# Substitutions in a minibinder against a head-tail adaptor protein

The target was the head-tail adaptor protein from Eubacteriales.

Target sequence: MAKCRLTERIIIEEYISNNQNENGFDIEKWPEYYSCWCNYKTVNGKEYEAAKATQAQNIVTFTVRYCNKIKALLEKDATKKFRIKYKDKIFNIEYVNDFQNRHEWIDIKATEV

Starting minibinder sequence: SEEEEEEEAIDEFVDEALAFINGLGSNKELMKHYRKLSNKMLKKGYRLIKKLYGDEVKAIVADSGSSDDLVLGRKLVKKLLKKNQ

Modelled complex:
Amino acid sequence: MAKCRLTERIIIEEYISNNQNENGFDIEKWPEYYSCWCNYKTVNGKEYEAAKATQAQNIVTFTVRYCNKIKALLEKDATKKFRIKYKDKIFNIEYVNDFQNRHEWIDIKATEV
Amino acid sequence: SEEEEEEEAIDEFVDEALAFINGLGSNKELMKHYRKLSNKMLKKGYRLIKKLYGDEVKAIVADSGSSDDLVLGRKLVKKLLKKNQ
Repeated sequence: MAKCRLTERIIIEEYISNNQNENGFDIEKWPEYYSCWCNYKTVNGKEYEAAKATQAQNIVTFTVRYCNKIKALLEKDATKKFRIKYKDKIFNIEYVNDFQNRHEWIDIKATEV
Repeated sequence: SEEEEEEEAIDEFVDEALAFINGLGSNKELMKHYRKLSNKMLKKGYRLIKKLYGDEVKAIVADSGSSDDLVLGRKLVKKLLKKNQ
């Protein structure tokens, strides 16, 4: 297993649906759930060319250390409950993987909104 | 719960220590998290850091002469803080 260099800082935000405002519209909030160091990877040149040819989404990978806070991201509805804020950009979580269930490094595959 | 608070403090310390080994973070933040740890918590944190960054940790504390995780954990923090001066 390759070592993970933690080079970037992210905020994991949690979705909260508040009561409707006086006009009947939902008020949605994304307060900070957890902040941590991570590794950030974009598609390399070869993967980029394959994605471009198929018009697949640009998927980036955030790799973080497993801990109790990150454990929640492994639950089945996590992609709807959480999103990532990185350098003032918002990323939707596509799926989350615990490599070989080792509880060491967690890969979060995401797309920029 | 008290157990959950201890786990969070350990995790925050470990997260910052791993970043320090990568050359990031600040002495102020590392000390902030380190100060919250009991001896038991520091031993746990050190073991987690060693599990993930074993070779780097070994190199950092090579001159310790001890096999005691608490002693090594204290040495690791001391070495990290010196590196970032």

All structures and outcomes here were predicted by computation, and none was tested experimentally.

## 1. Lys51His

Between the starting design and the Lys51His mutant, neither was predicted to be the better binder. Lys51, in binder helix 3, had rested against target Glu104, and histidine hydrogen-bonded to the same residue. One modest contact apparently replaced another, and lysine was kept.

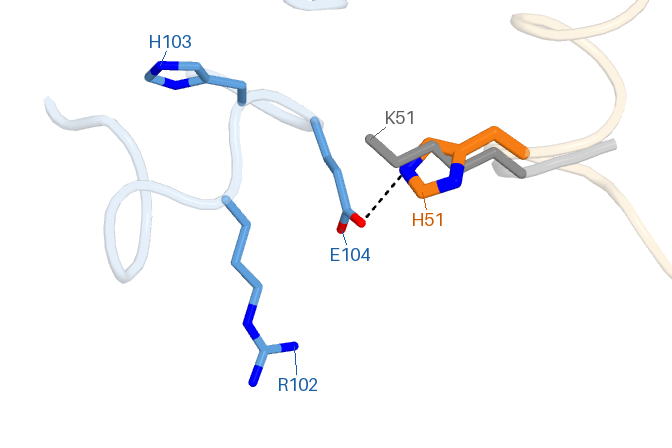
Lys51His near target Arg102, His103 and Glu104, with the old side chain gray, the new one orange and target residues blue. The close-ups each come from a single predicted structure, whose polar contacts are dashed; the text counts only contacts that most of the models share.

## 2. Leu24Lys/Glu56Asp

The Leu24Lys/Glu56Asp mutant was predicted to associate with the target more readily than the starting design. In the binder loop after helix 1, Leu24 had packed against target Thr7 and Trp37, while lysine kept only Trp37. In helix 4, Glu56 had formed a salt bridge with target Lys3, and the shorter aspartate paired with target Arg5 instead.

Elsewhere, binder Glu7 exchanged its hydrogen bond to target Asn68 for a salt bridge with Lys71, and binder Asp11 gained a hydrogen bond to the Asn68 backbone. Neither substitution could be credited alone, and both were carried forward.

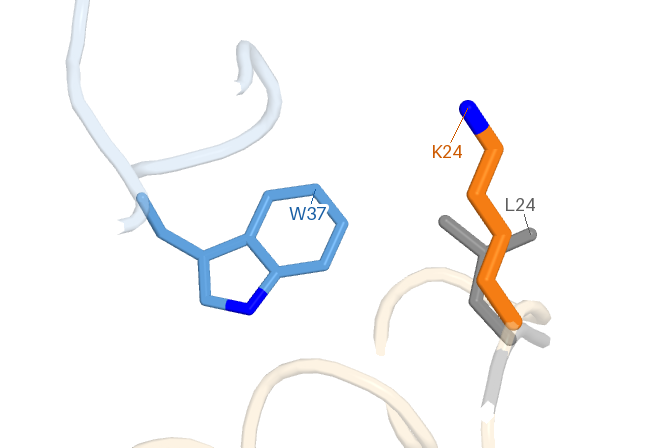
Leu24Lys beside target Trp37, with the old binder laid onto the new pose.

## 3. Leu52Asp

The model suggested that Leu52Asp left affinity lower than in the best design so far. Leu52, in binder helix 3, had packed against target Arg65 and Trp105, whereas aspartate only grazed them and Cys4. An acid near an arginine can look attractive, but this spot probably needed a nonpolar side chain to cover the indole ring and the arginine's aliphatic stem. Leucine stayed.

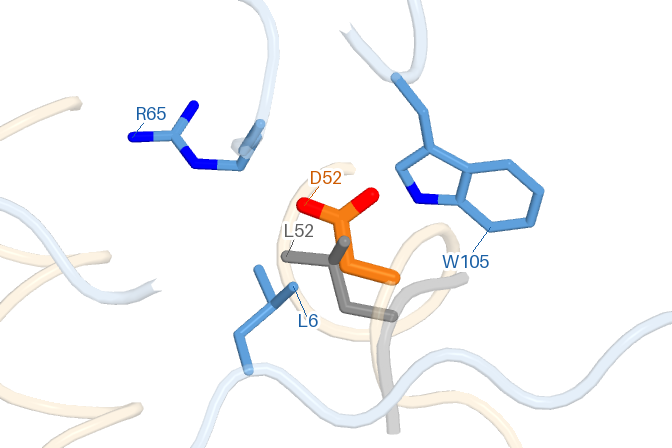
Leu52Asp among target Leu6, Arg65 and Trp105.

## 4. Ala19Met

The Ala19Met mutant was expected to bind less tightly than the best design so far. Both side chains lay against target Trp37 from helix 1, but with methionine, binder Asp15 lost its backbone hydrogen bond to Trp37 and binder Glu7 lost its salt bridge with target Lys71. The extra bulk may have nudged the helix out of place, and alanine was retained.

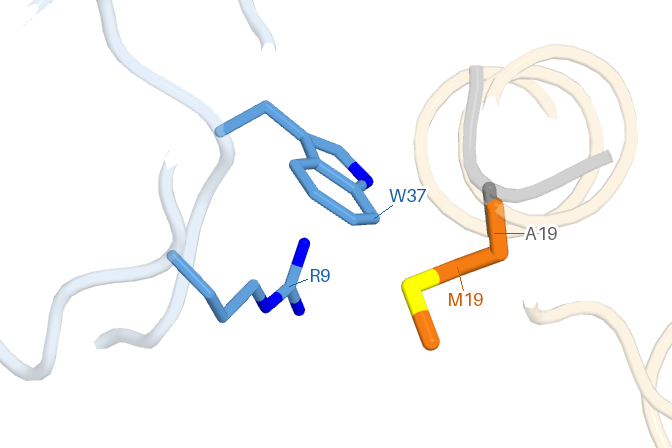
Ala19Met near target Arg9 and Trp37.

## 5. Glu8Arg

With Glu8Arg in the binder, the modelled complex was about as stable as before. This helix 1 position only brushed target Asn68 with either side chain, so it was probably too peripheral for a charge reversal to matter. The substitution was not adopted.

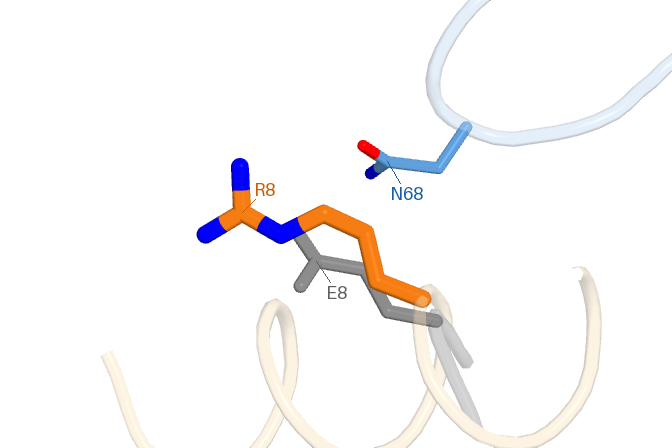
Glu8Arg near target Asn68.

## 6. Val14Asp/Ala19Lys

The computed affinity of the Val14Asp/Ala19Lys mutant came out far behind that of the best design so far. In binder helix 1, Val14 had packed against target Arg65 and Ala19 against target Trp37. The mutant could not be placed reliably on the target, so its contacts were unknown. Putting charges at small nonpolar packing sites plausibly cost too much in desolvation, though the blame could not be divided. Both were dropped.

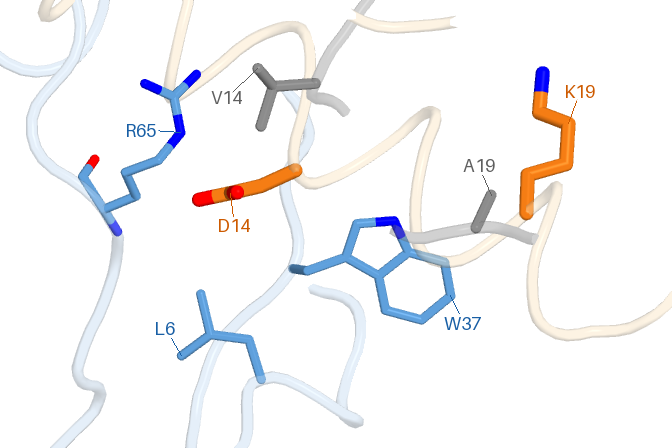
Val14Asp/Ala19Lys laid onto the earlier design's pose, with target Leu6, Trp37 and Arg65.

## 7. Val14Trp/Asp15Glu

Of the Val14Trp/Asp15Glu mutant and the best design so far, the latter was the better predicted binder. Despite its size, tryptophan hardly reached target Arg65, against which valine had fitted. Next door in helix 1, Glu15 kept the salt bridge with target Arg9 and added one with Arg65, along with packing against Cys36 and a hydrogen bond to the Trp37 backbone.

A longer list of contacts was therefore no guarantee of improvement. Poorer packing at binder position 14 may have outweighed the gains, but neither substitution was tested alone, and neither was kept.

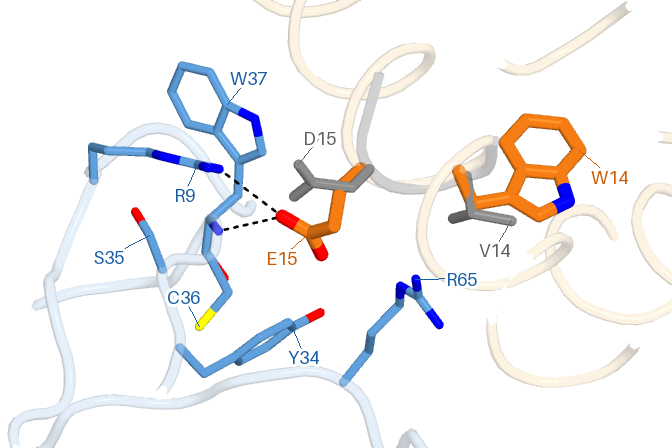
Val14Trp/Asp15Glu with target Arg9, Tyr34, Ser35, Cys36, Trp37 and Arg65.

## 8. Leu48Tyr

The Leu48Tyr mutant was predicted to associate less readily than the best design so far. Either side chain at this helix 3 position made only glancing contact with target Arg65. The distant salt bridge from binder Glu7 to target Lys71 disappeared, but the local contacts did not explain the result. Leucine remained.

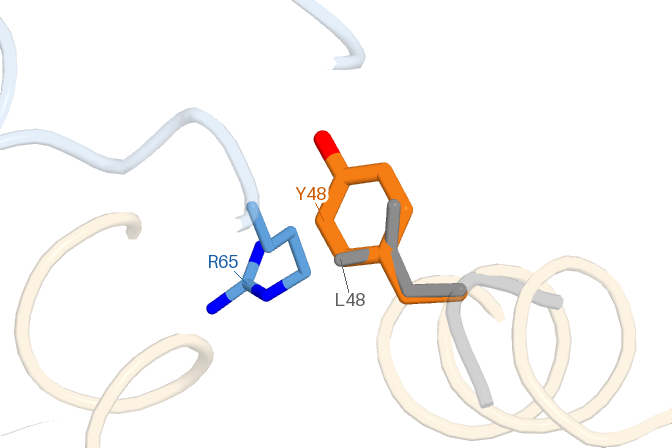
Leu48Tyr near target Arg65.

## 9. Asp11Lys

According to the model, Asp11Lys left affinity far lower than before. From binder helix 1, Asp11 had formed a salt bridge with target Arg65, packed against Cys67 and hydrogen-bonded to the Asn68 backbone. With lysine, no trustworthy binding mode emerged. A positive charge facing Arg65 would replace attraction with repulsion, which was the likely cause, and aspartate stayed.

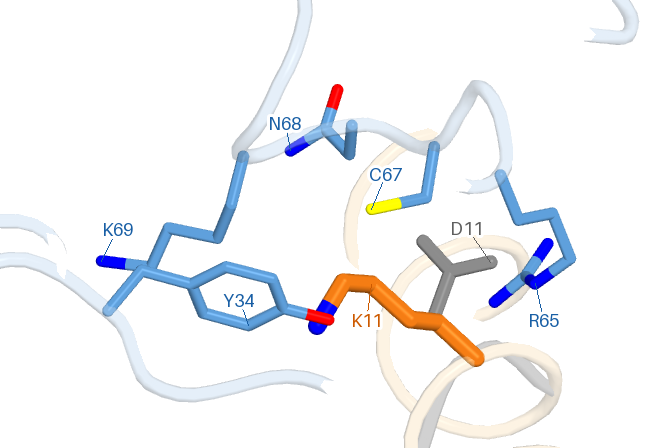
Asp11Lys laid onto the earlier design's pose, near target Arg65, Cys67 and Asn68.

## 10. Asn22Ser/Lys51Arg

The Asn22Ser/Lys51Arg mutant was expected to bind more tightly than the best design so far. In helix 1, serine preserved asparagine's hydrogen bond to the backbone of target Leu6, while its packing shifted from target Thr7 and Trp37 to Arg5 and Leu6. In helix 3, arginine kept lysine's salt bridge with target Glu104, packed against that residue and hydrogen-bonded to the backbone of target Arg102. Its broad guanidinium group is well suited to engaging neighbouring acceptors together.

Binder Leu18 also settled against target Leu6 and Arg65, and binder Glu16 gained a hydrogen bond to target Trp37, although some polar contacts went, including the bridge from binder Asp15 to target Arg9. Both substitutions were carried forward, with their separate contributions unresolved.

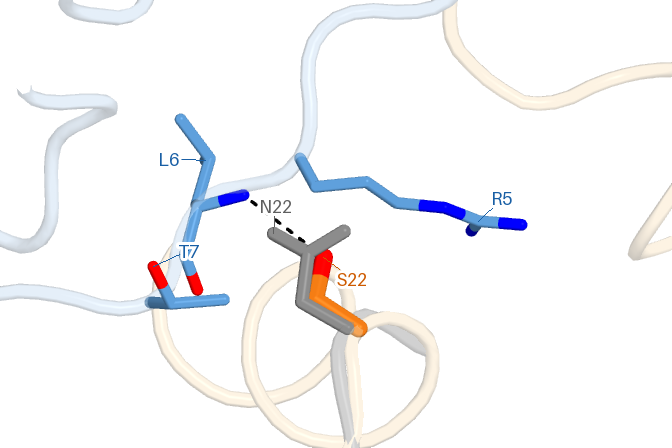
Asn22Ser beside target Arg5, Leu6 and Thr7, with the old binder laid onto the new pose.

## 11. Ile21Leu/Ser22Thr

Once the binder acquired Ile21Leu/Ser22Thr, the predicted complex was much less stable. In helix 1, Ile21 had just touched target Arg5, and leucine made no lasting contact. Threonine kept serine's hydrogen bond and its packing against Arg5, but no longer packed against target Leu6. Farther away, binder Arg51 and Tyr53 lost their packing against target Glu104 and Cys4, respectively. These conservative changes in branching may have altered how the binder sat, and both were discarded.

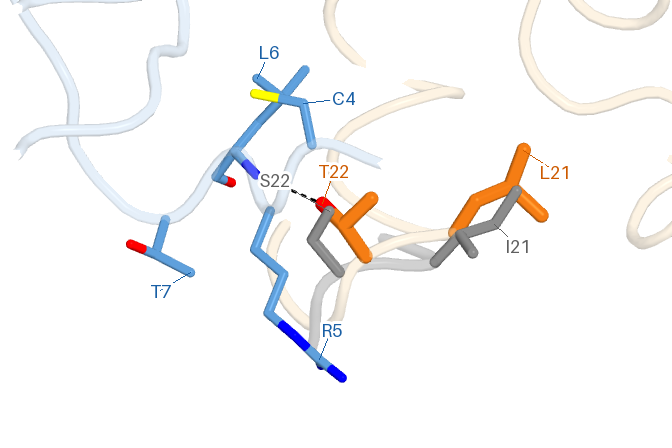
Ile21Leu/Ser22Thr alongside target Cys4, Arg5, Leu6 and Thr7.

## 12. Asp15Leu/Leu52Phe

Set against the best design so far, the Asp15Leu/Leu52Phe mutant fell far behind in predicted affinity. Binder Asp15 had packed against target Trp37 and hydrogen-bonded to its backbone, while binder Leu52 had nestled among target Arg65, Glu104 and Trp105. The mutant gave no dependable complex. A leucine side chain cannot form that hydrogen bond, and phenylalanine may have crowded its site, so either could have been responsible. Neither was retained.

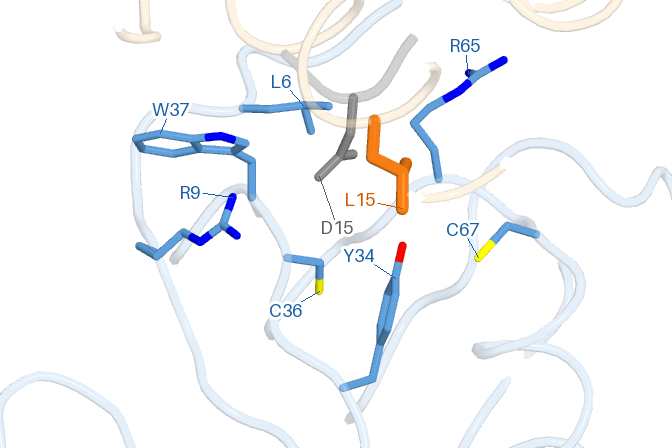
Asp15Leu with surrounding target residues, including Arg9, Cys36, Trp37 and Arg65.

## 13. Leu81Ile

Given the Leu81Ile mutant and the best design so far, the prediction favored neither. Position 81, in binder helix 5, had no persistent contact with the target before or after. An even result was unsurprising for a conservative swap away from the interface, and leucine was left in place.

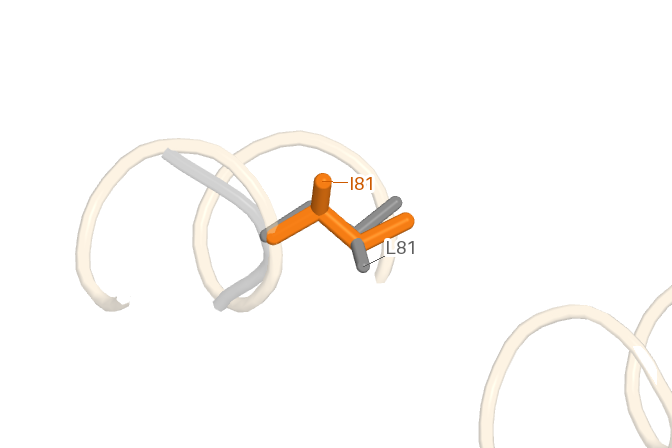
Leu81Ile, with no target residue close enough to be drawn.

## 14. Ile21Asn

The Ile21Asn mutant was predicted to associate far less readily than the best design so far. Directly, it gave up only a faint contact with target Arg5, too little to explain the drop. However, binder Leu18, Arg51 and Tyr53 also lost packing against target Arg65, Glu104 and Cys4, respectively.

The losses at Arg51 and Tyr53 echoed the mutant containing Ile21Leu. Isoleucine's nonpolar character, and perhaps its exact shape, may have braced the binder so that other residues met the target. It was kept.

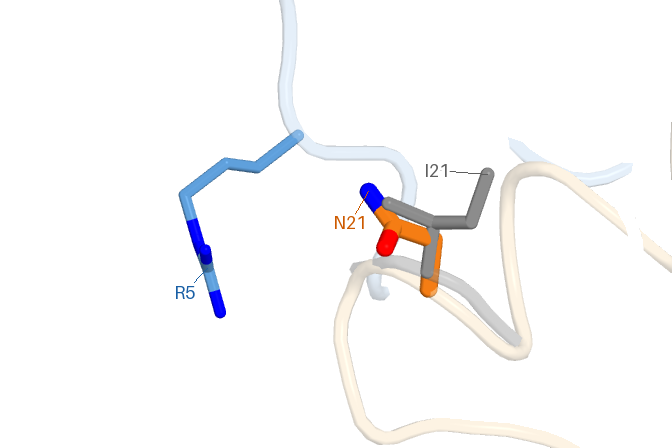
Ile21Asn near target Arg5.

## 15. Asp56Glu

The model indicated that Asp56Glu, a return to the starting residue, left affinity about where it was. In helix 4, Asp56 had by now formed salt bridges with target Lys3 and Arg5, and glutamate held only Lys3. Meanwhile, binder Asp15 regained target Arg9 and Cys36. Either acid seemed adequate, hinting that Leu24Lys had mattered more in the earlier pair, though the surrounding sequence had since changed. Aspartate stayed.

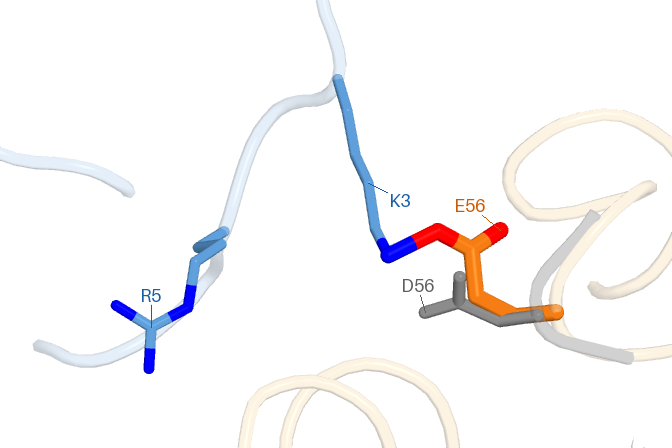
Asp56Glu beside target Lys3 and Arg5.

## 16. Asp15Phe/Tyr53His

The Asp15Phe/Tyr53His mutant was expected to bind much less tightly than the best design so far. Phenylalanine removed the binder carboxylate that had engaged the backbone of target Trp37. Tyr53, in the loop after binder helix 3, had packed against target Lys3, Cys4 and Trp105 and hydrogen-bonded to the backbones of Cys4 and Leu6, a reach histidine probably lacked. The mutant's placement was too uncertain to read new contacts, and the pair was rejected with its effects unseparated.

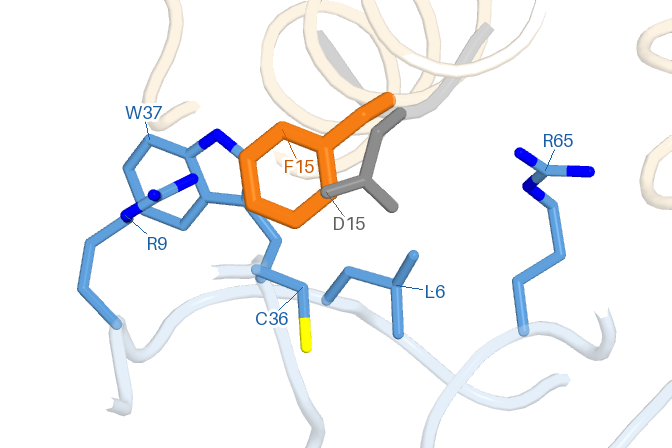
Asp15Phe laid onto the earlier design's pose, near target Arg9, Cys36, Trp37 and Arg65.

## 17. Asp11Tyr/Ser22Ile

With Asp11Tyr/Ser22Ile, the computed complex was far less stable than before. Binder Asp11 had paired with target Arg65, and binder Ser22 had hydrogen-bonded to the backbone of target Leu6. The bulkier replacements lacked the charge and the hydroxyl, respectively, and no convincing docked arrangement was found. Helix 1 had plausibly lost polar anchors at both ends of its binding face. Neither substitution went forward.

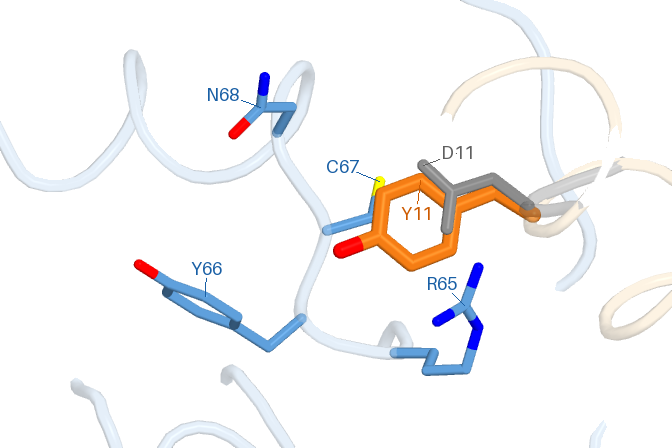
Asp11Tyr laid onto the earlier design's pose, with target Arg65, Tyr66, Cys67 and Asn68.

## 18. Leu18Met

The predicted affinity of the Leu18Met mutant came out ahead of that of the best design so far. From helix 1, leucine had packed against target Leu6 and Arg65, and methionine kept both while also reaching Trp105. Its longer, flexible side chain probably filled this largely nonpolar patch more completely.

Binder Asp15 recovered target Arg9 and Cys36, while binder Asp11 traded a backbone hydrogen bond with target Arg65 for a bond to the Asn68 backbone. Methionine was carried forward.

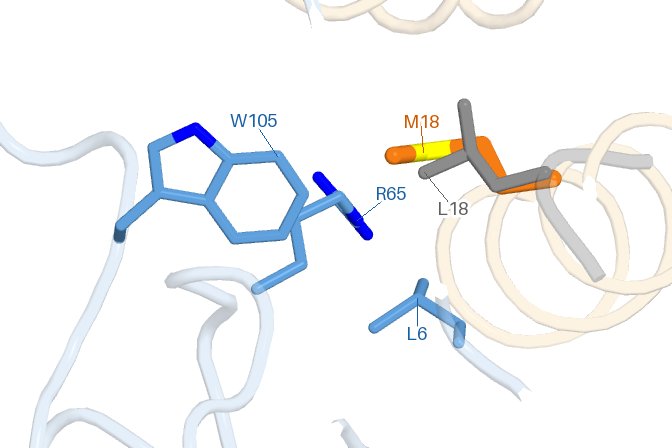
Leu18Met among target Leu6, Arg65 and Trp105.

## 19. Tyr53Ile

Between the Tyr53Ile mutant and the best design so far, the latter was by far the better predicted binder. The loop tyrosine had hydrogen-bonded to the backbone of target Cys4 and packed against Trp105. Isoleucine held no stable contact, and binder Met18 also lost its packing against target Arg65. As the mutant containing Tyr53His had hinted, this site probably needed the reach of tyrosine's ring and hydroxyl. Tyrosine was retained.

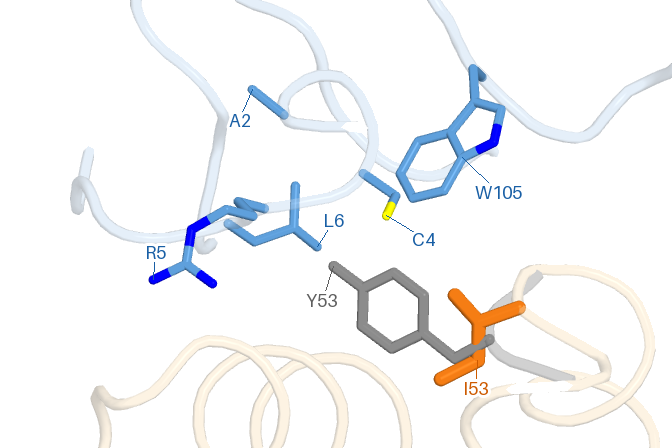
Tyr53Ile near target Cys4, Arg5, Leu6 and Trp105.

## The final design

The best design overall was mutant 18, which carried Leu18Met/Asn22Ser/Leu24Lys/Lys51Arg/Glu56Asp. It was predicted to bind far better than the starting design, and its interface was modelled with confidence.

Final sequence: SEEEEEEEAIDEFVDEAMAFISGKGSNKELMKHYRKLSNKMLKKGYRLIKRLYGDDVKAIVADSGSSDDLVLGRKLVKKLLKKNQ

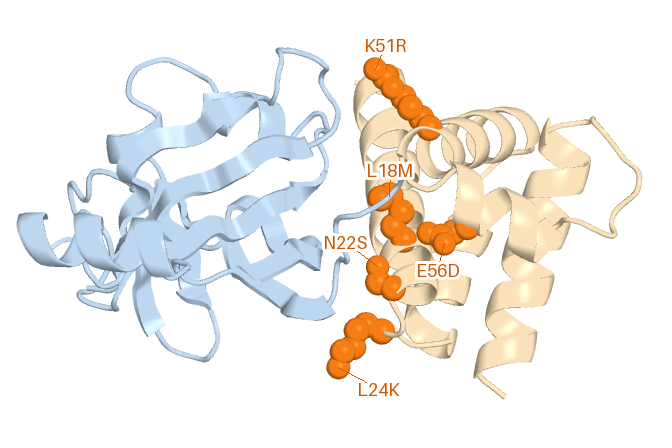
The final complex, with the target pale blue, the binder pale orange and side chains that differ from the start as orange spheres.

## What the predictions favored

Binder helix 1 carried much of the interface. The predictions favored aspartate at position 11, facing target Arg65, and flexible, nonpolar methionine at 18, spanning target Leu6, Arg65 and Trp105. Small alanine at 19 suited target Trp37, which binder Glu16 and Lys24 also contacted. With evidence only from paired substitutions, they also favored compact valine at 14, aspartate at 15 beside target Arg9 and the Trp37 backbone, and serine at 22 against the target's Leu6 backbone.

The other main contact came from helix 3 and its following loop. There the preferred binder offered Arg51 to target Glu104 and the Arg102 backbone, nonpolar Leu52 to target Arg65 and Trp105, and Tyr53 to the target's Cys4 backbone and Trp105. Either acid served at binder position 56, and positions 8 and 81 tolerated the substitutions tried.

The predictions argued against a positive charge at binder position 11, bulk at 19, an acid at 52, loss of tyrosine at 53 and, less certainly, nonpolar residues at 15. They also favored leaving binder Ile21 and Leu48 alone, even though both scarcely touched the target.